The target is a MaoC dehydratase-like protein from Paracoccus. Its binding site is a largely nonpolar surface formed by helices, with adjoining strands and loops that add polar and charged groups.

Target sequence: MMADRQNGTGWSFGPVSGPEMAQWCALLRDDNAIHLRREAAEAAGFGPRRVNPGPANLAYVISAAMAAHPQAEFAEIAAFFAGNVFEGDRLAVALTPGPGGTLYAEGRAAPVLQVQFTFKEHD

The binder is a nanobody, which starts as: QLQLVESGGGLVQAGGSMRLSCAASGTFDIILVGWHRQAPGKQRELVAKIILDDTNLDDSVKGRFTISRDNTKNTVYLQMNSLKVEDTAVYYCAALIWDGRARYYWGQGTQVTVSS

Numbering runs sequentially along each chain and follows no antibody scheme. All structures and binding effects here are computed rather than measured, and may be mistaken.

At the outset, the binder's CDR1 and CDR2 loops lie against the target helices bearing W24 and S63. CDR3 reaches target L58, F74 and I77, while the framework meets the target loop around P70 and E73. Each variant is made from, and compared with, the current lead, the best design so far.

The model suggests that I31R, G34R and D54Y together leave affinity far lower than before. In the lead, binder I31 rests on target W24, P55 and A59, binder G34 grazes target M66, and binder D54 meets the target's N-terminus. The variant cannot be placed reliably. Large charged side chains may suit these nonpolar surroundings poorly, but no single substitution can be blamed.

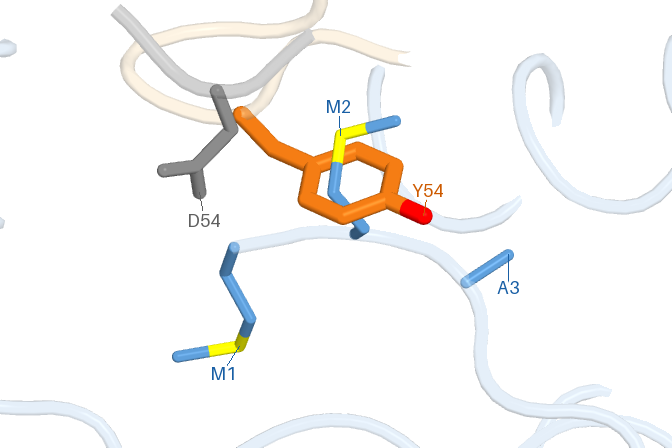
D54Y near target M1, M2 and A3, overlaid on the earlier pose, with the old side chain gray, the new one orange and target residues blue. Only one of the repeated predictions is pictured each time, with dashes for its possible hydrogen bonds; the text counts only contacts that most of the models share.

Let's talk about L32Y, A102V and Y104K. They are predicted to hurt binding badly. Binder L32 touches target I62, S63 and M66, of which tyrosine keeps only M66. Binder V102 still meets target I77, while binder K104 trades packing on target F74 and I77 for a salt bridge to E73 and a hydrogen bond to the F74 backbone. The pose shifts, and the new polar contacts apparently cannot repay the lost packing.

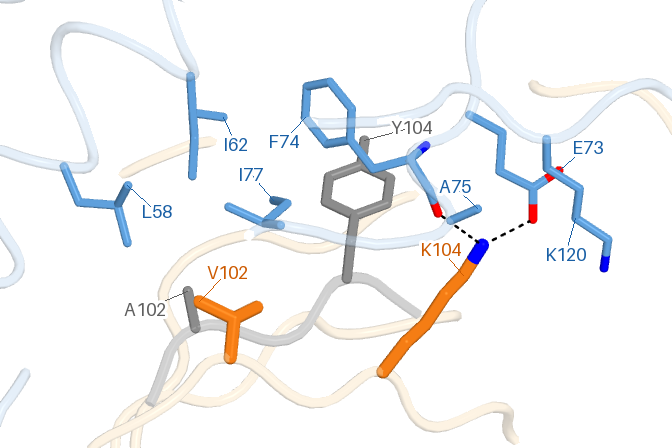
Y104K and A102V with target E73, F74 and I77.

Looking at L96K, the predicted verdict is strongly unfavorable. Binder L96 lies against target L58 and I62, and with lysine no dependable pose emerges. The likely reason is the cost of taking a charge out of water and setting it among hydrocarbon side chains.

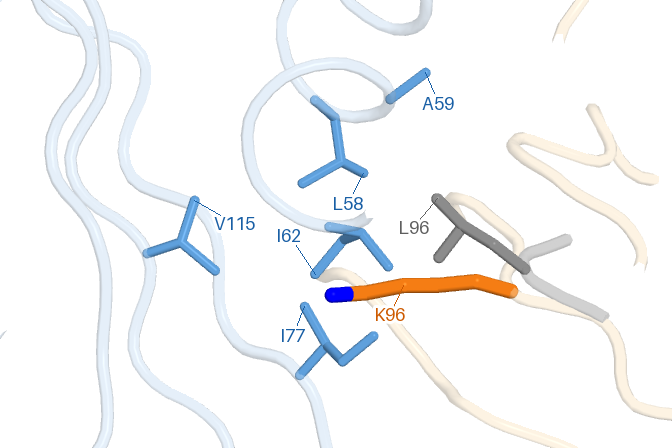
L96K overlaid on the earlier pose, near target L58, A59 and I62.

With I51L, L52G and Y104I applied, binding is expected to be enhanced, and this variant becomes the current lead. Binder L51 keeps isoleucine's contacts with target W24 and A59 and adds F13, Y60 and S63. Binder G52 gives up nearly all packing on target Q23, W24 and L27, while binder I104 holds target F74 and I77 as tyrosine did. Leucine's wider reach plausibly helps, though its effect is not isolated.

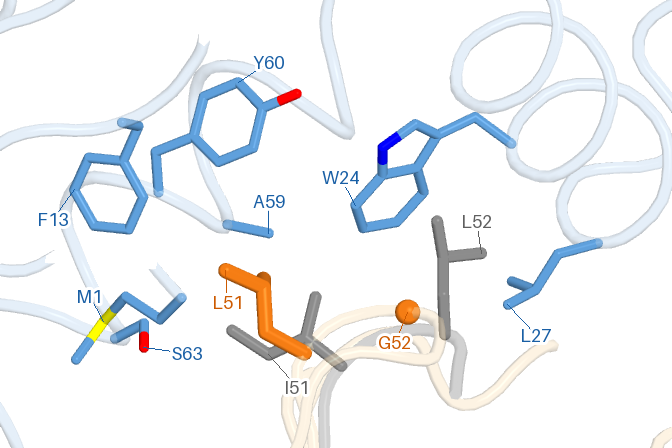
I51L and L52G among target F13, W24, L27, A59, Y60 and S63.

The model suggests that L32T lowers affinity sharply. Leucine spans target I62, S63 and M66, whereas the threonine variant finds no convincing position. A short, polar side chain probably cannot cover that stretch of helix.

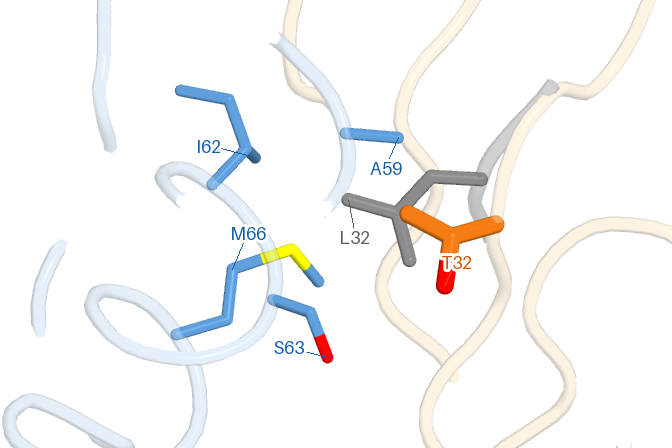
L32T beside target I62, S63 and M66.

Let's talk about I30T. It greatly weakens modelled binding. Binder I30 only brushes target L27, yet the variant has no reliable pose, so the contacts do not explain the result. The isoleucine may help shape CDR1.

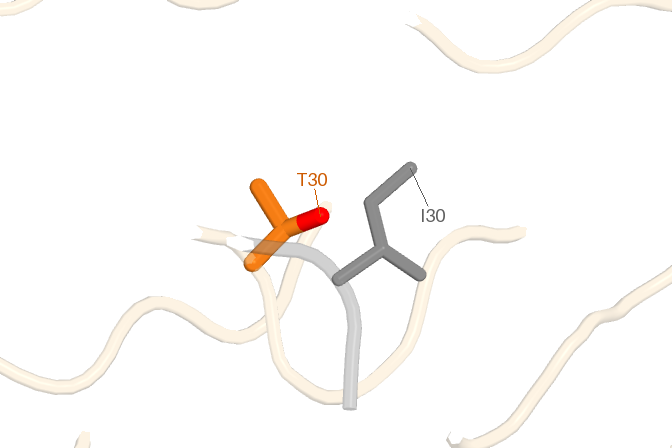
I30T, with no target residue close enough to draw.

Looking at T27D, the computed verdict is neutral, so the lead stays. A backbone hydrogen bond to target R29 gives way to a salt bridge with the same residue. Exchanging one polar contact for another may gain little where water competes for both.

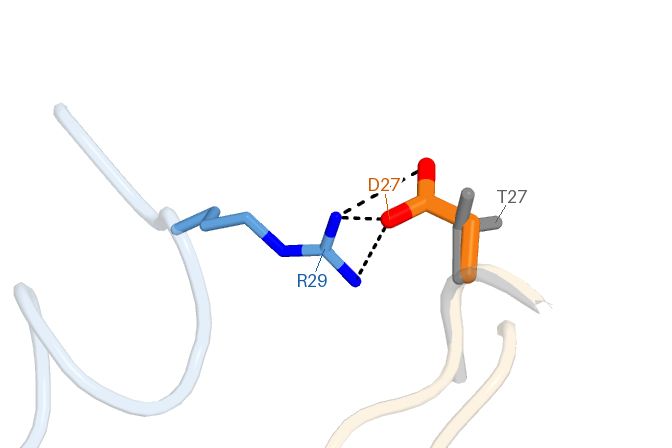
T27D beside target R29.

With A102I applied, predicted binding is much reduced. Alanine touches target L58, and isoleucine keeps that contact while adding target I77. The contacts do not account for the loss, though a bulkier residue might strain CDR3. More contact need not mean a better design.

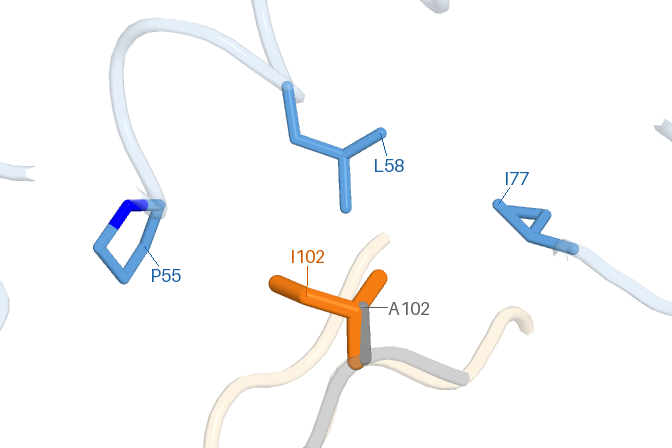
A102I near target P55, L58 and I77.

The model suggests that I31L leaves affinity higher than before, and the substitution is carried forward. In the lead, binder I31 meets target W24 and P55, and leucine also reaches target L28 and A59. The two side chains are the same size but branch differently, so the gain probably comes from shape.

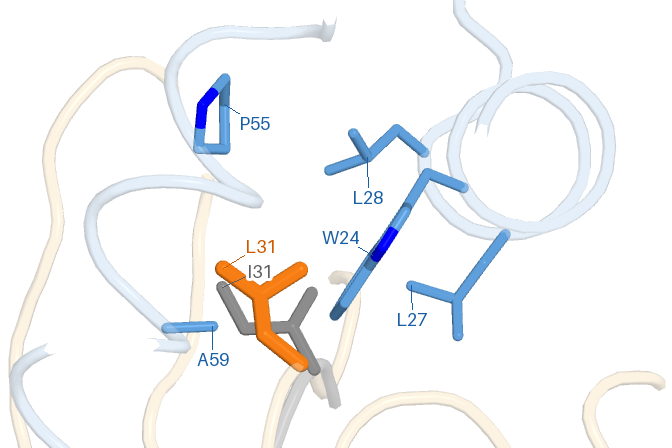
I31L among target W24, L28, P55 and A59.

Let's talk about A94M, A102Y and I104S. Together they are predicted to hurt binding severely. Binder M94 gains packing on target M66 and F74, and binder Y102 extends to target P55, F81 and the G54 backbone. Binder S104, however, replaces packing on target F74 and I77 with a hydrogen bond to the F74 backbone. The framework also loses its salt bridge to target E73 and its backbone hydrogen bond to target P70. These losses may outweigh the gains.

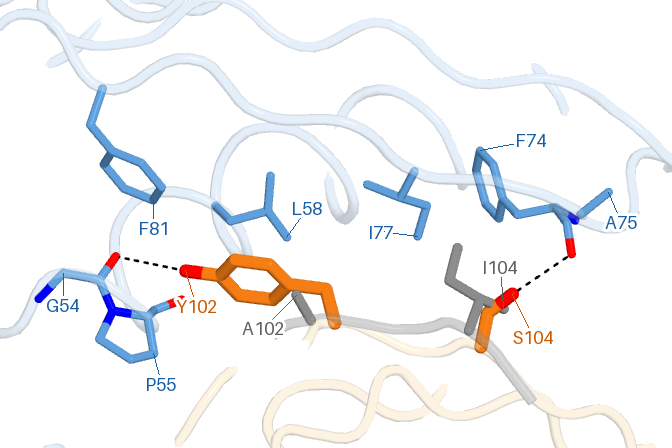
A102Y and I104S with target G54, P55, L58, F74, I77 and F81.

Looking at L32H, the modelled verdict is unfavorable. Histidine forms a hydrogen bond with target S63 and still touches M66, but loses leucine's contact with I62. The polar bond seems an inadequate replacement for nonpolar coverage.

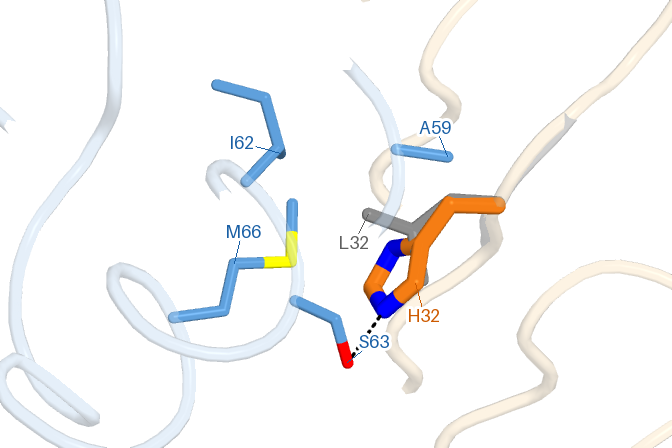
L32H beside target I62, S63 and M66.

With I104K applied, binding is expected to fall steeply. Lysine keeps target F74 but exchanges I77 for M66. Binder L46 also loses hold of target P70, and binder W106 loses its hydrogen bond to the target F74 backbone. A charge on this nonpolar patch appears to disturb the neighboring framework contacts.

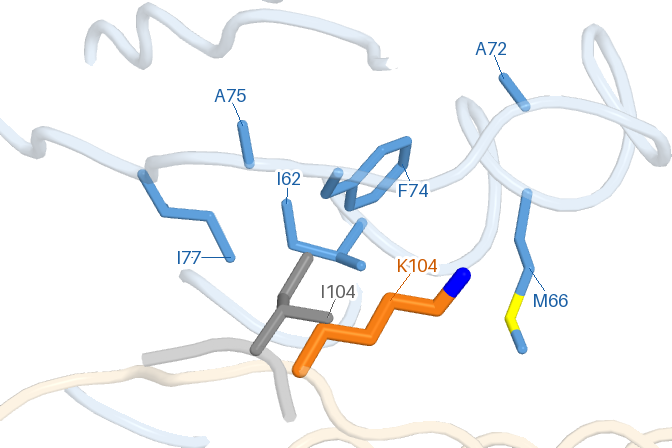
I104K near target M66, F74 and I77.

The model suggests that T55W leaves affinity about where it was, and the lead is unchanged. Neither side chain makes a lasting contact with the target, which probably explains why so large a change matters so little.

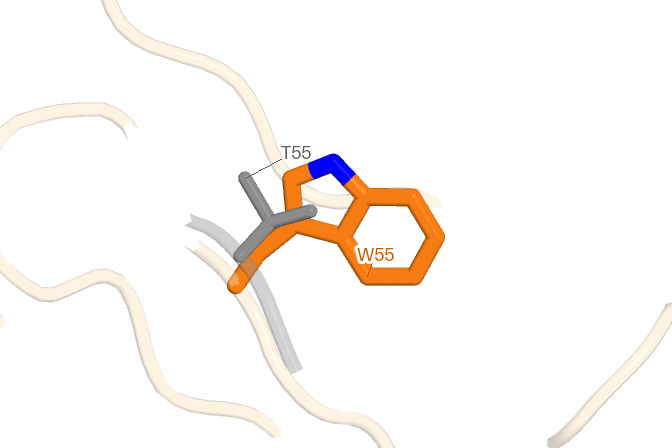
T55W, with no target residue within drawing range.

Let's talk about T55M, W98L and I104V. They weaken predicted binding greatly and leave no trustworthy pose. In the lead, binder T55 has no stable partner, binder W98 covers target L28 and P55, and binder I104 covers target F74 and I77. Shrinking both packing residues is a plausible cause, but their effects cannot be separated.

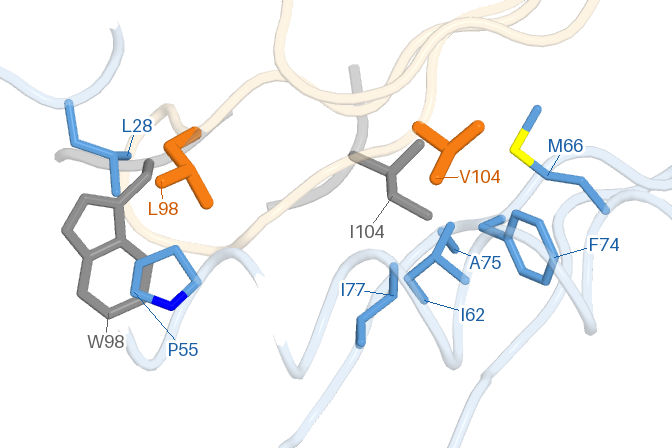
I104V and W98L with target L28, P55, F74 and I77.

Looking at F28V, D29S and G52R, the predicted verdict is favorable, and all three enter the current lead. Binder position 28, previously without a stable partner, now forms a backbone hydrogen bond to target R29, while binder T27 loses its own. Binder S29 exchanges aspartate's packing and salt bridge for hydrogen bonds to target R29 and the L27 backbone. Where glycine hardly reached, binder R52 lies along target Q23, W24 and L27 and hydrogen bonds to Q23. Arginine's long stem and polar tip seem suited to this mixed surface, but the credit belongs to the set.

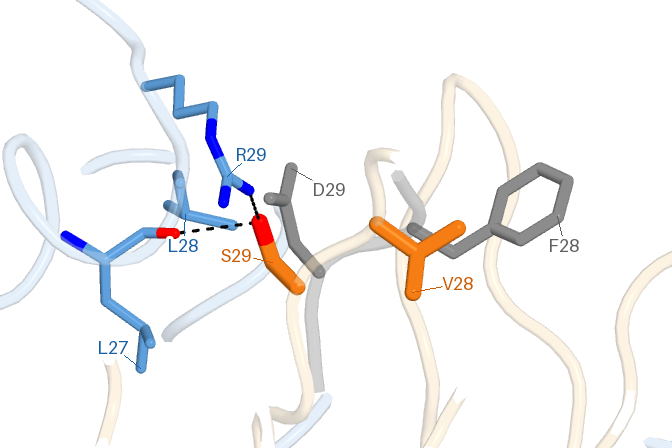
D29S and F28V beside target L27, L28 and R29.

With L32I applied, computed binding is roughly maintained, and the lead keeps leucine. Isoleucine preserves the contacts with target I62, S63 and M66 and adds A59. Similar size and nonpolar character appear sufficient here.

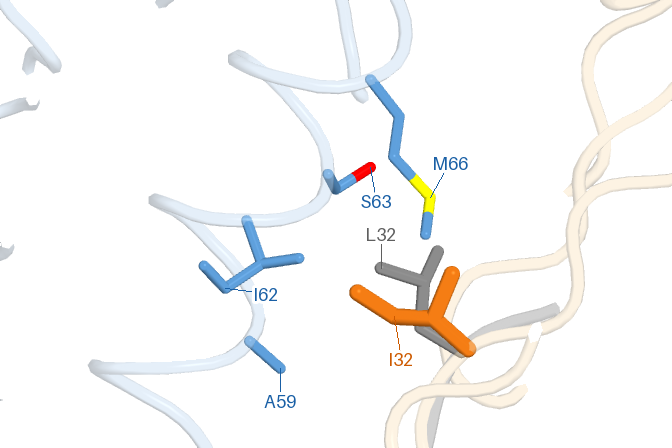
L32I beside target A59, I62, S63 and M66.

The model suggests that I30M, L32K and N56H leave affinity far lower than before. Binder position 30 still only brushes target L27, and binder position 56 still has no stable partner. Binder K32 leaves target I62 and S63, touching M66 and F74. The pose shifts, and binder S29 and L31 lose contacts. The lysine is a reasonable suspect given the other polar replacements at 32, although I30T shows that position 30 is sensitive too.

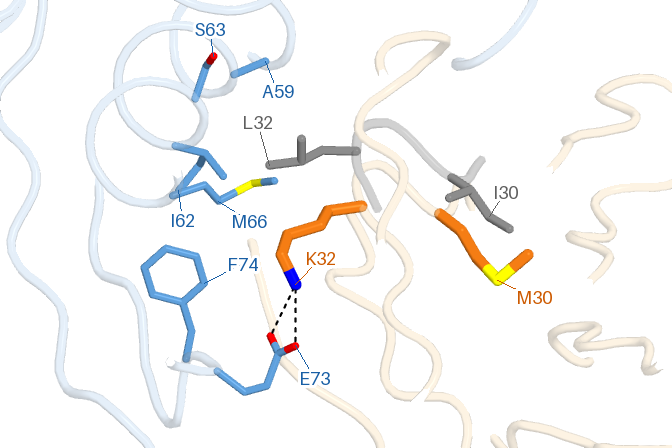
L32K and I30M with target I62, S63, M66 and F74.

The best design overall carries F28V, D29S, I31L, I51L, L52R (by way of glycine) and Y104I. It is predicted to bind far better than the start, with a confidently modelled interface.

Final sequence: QLQLVESGGGLVQAGGSMRLSCAASGTVSILLVGWHRQAPGKQRELVAKILRDDTNLDDSVKGRFTISRDNTKNTVYLQMNSLKVEDTAVYYCAALIWDGRARIYWGQGTQVTVSS

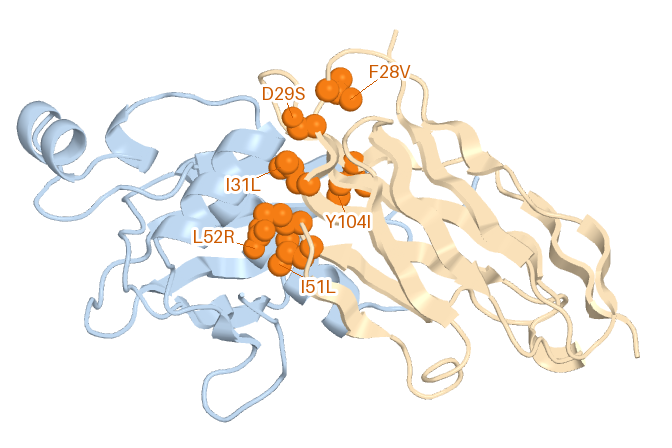
The final complex, with the target pale blue, the binder pale orange and side chains that differ from the start as orange spheres.

For this target, the predictions favor a core of medium-sized aliphatic side chains. Binder L31 and L51 gather around target W24, leucine or isoleucine at binder 32 covers target I62, S63 and M66, binder L96 meets target A59 and I62, and binder I104 covers target F74 and I77. Binder W98 extends this core over target L28 and P55.

Around the core, the favored design uses hydrogen bonds, from binder S29 and the V28 backbone to target R29, from binder R52 to target Q23, and from binder K49 to target S63. Framework residues Q43, R44, L46 and W106 hold the target loop from P70 to F74. The predictions argue against polar or charged residues at binder 32, 96 and 104, and favor keeping binder I30 and a small residue at binder 102. New contacts appear worthwhile only when the existing fit survives.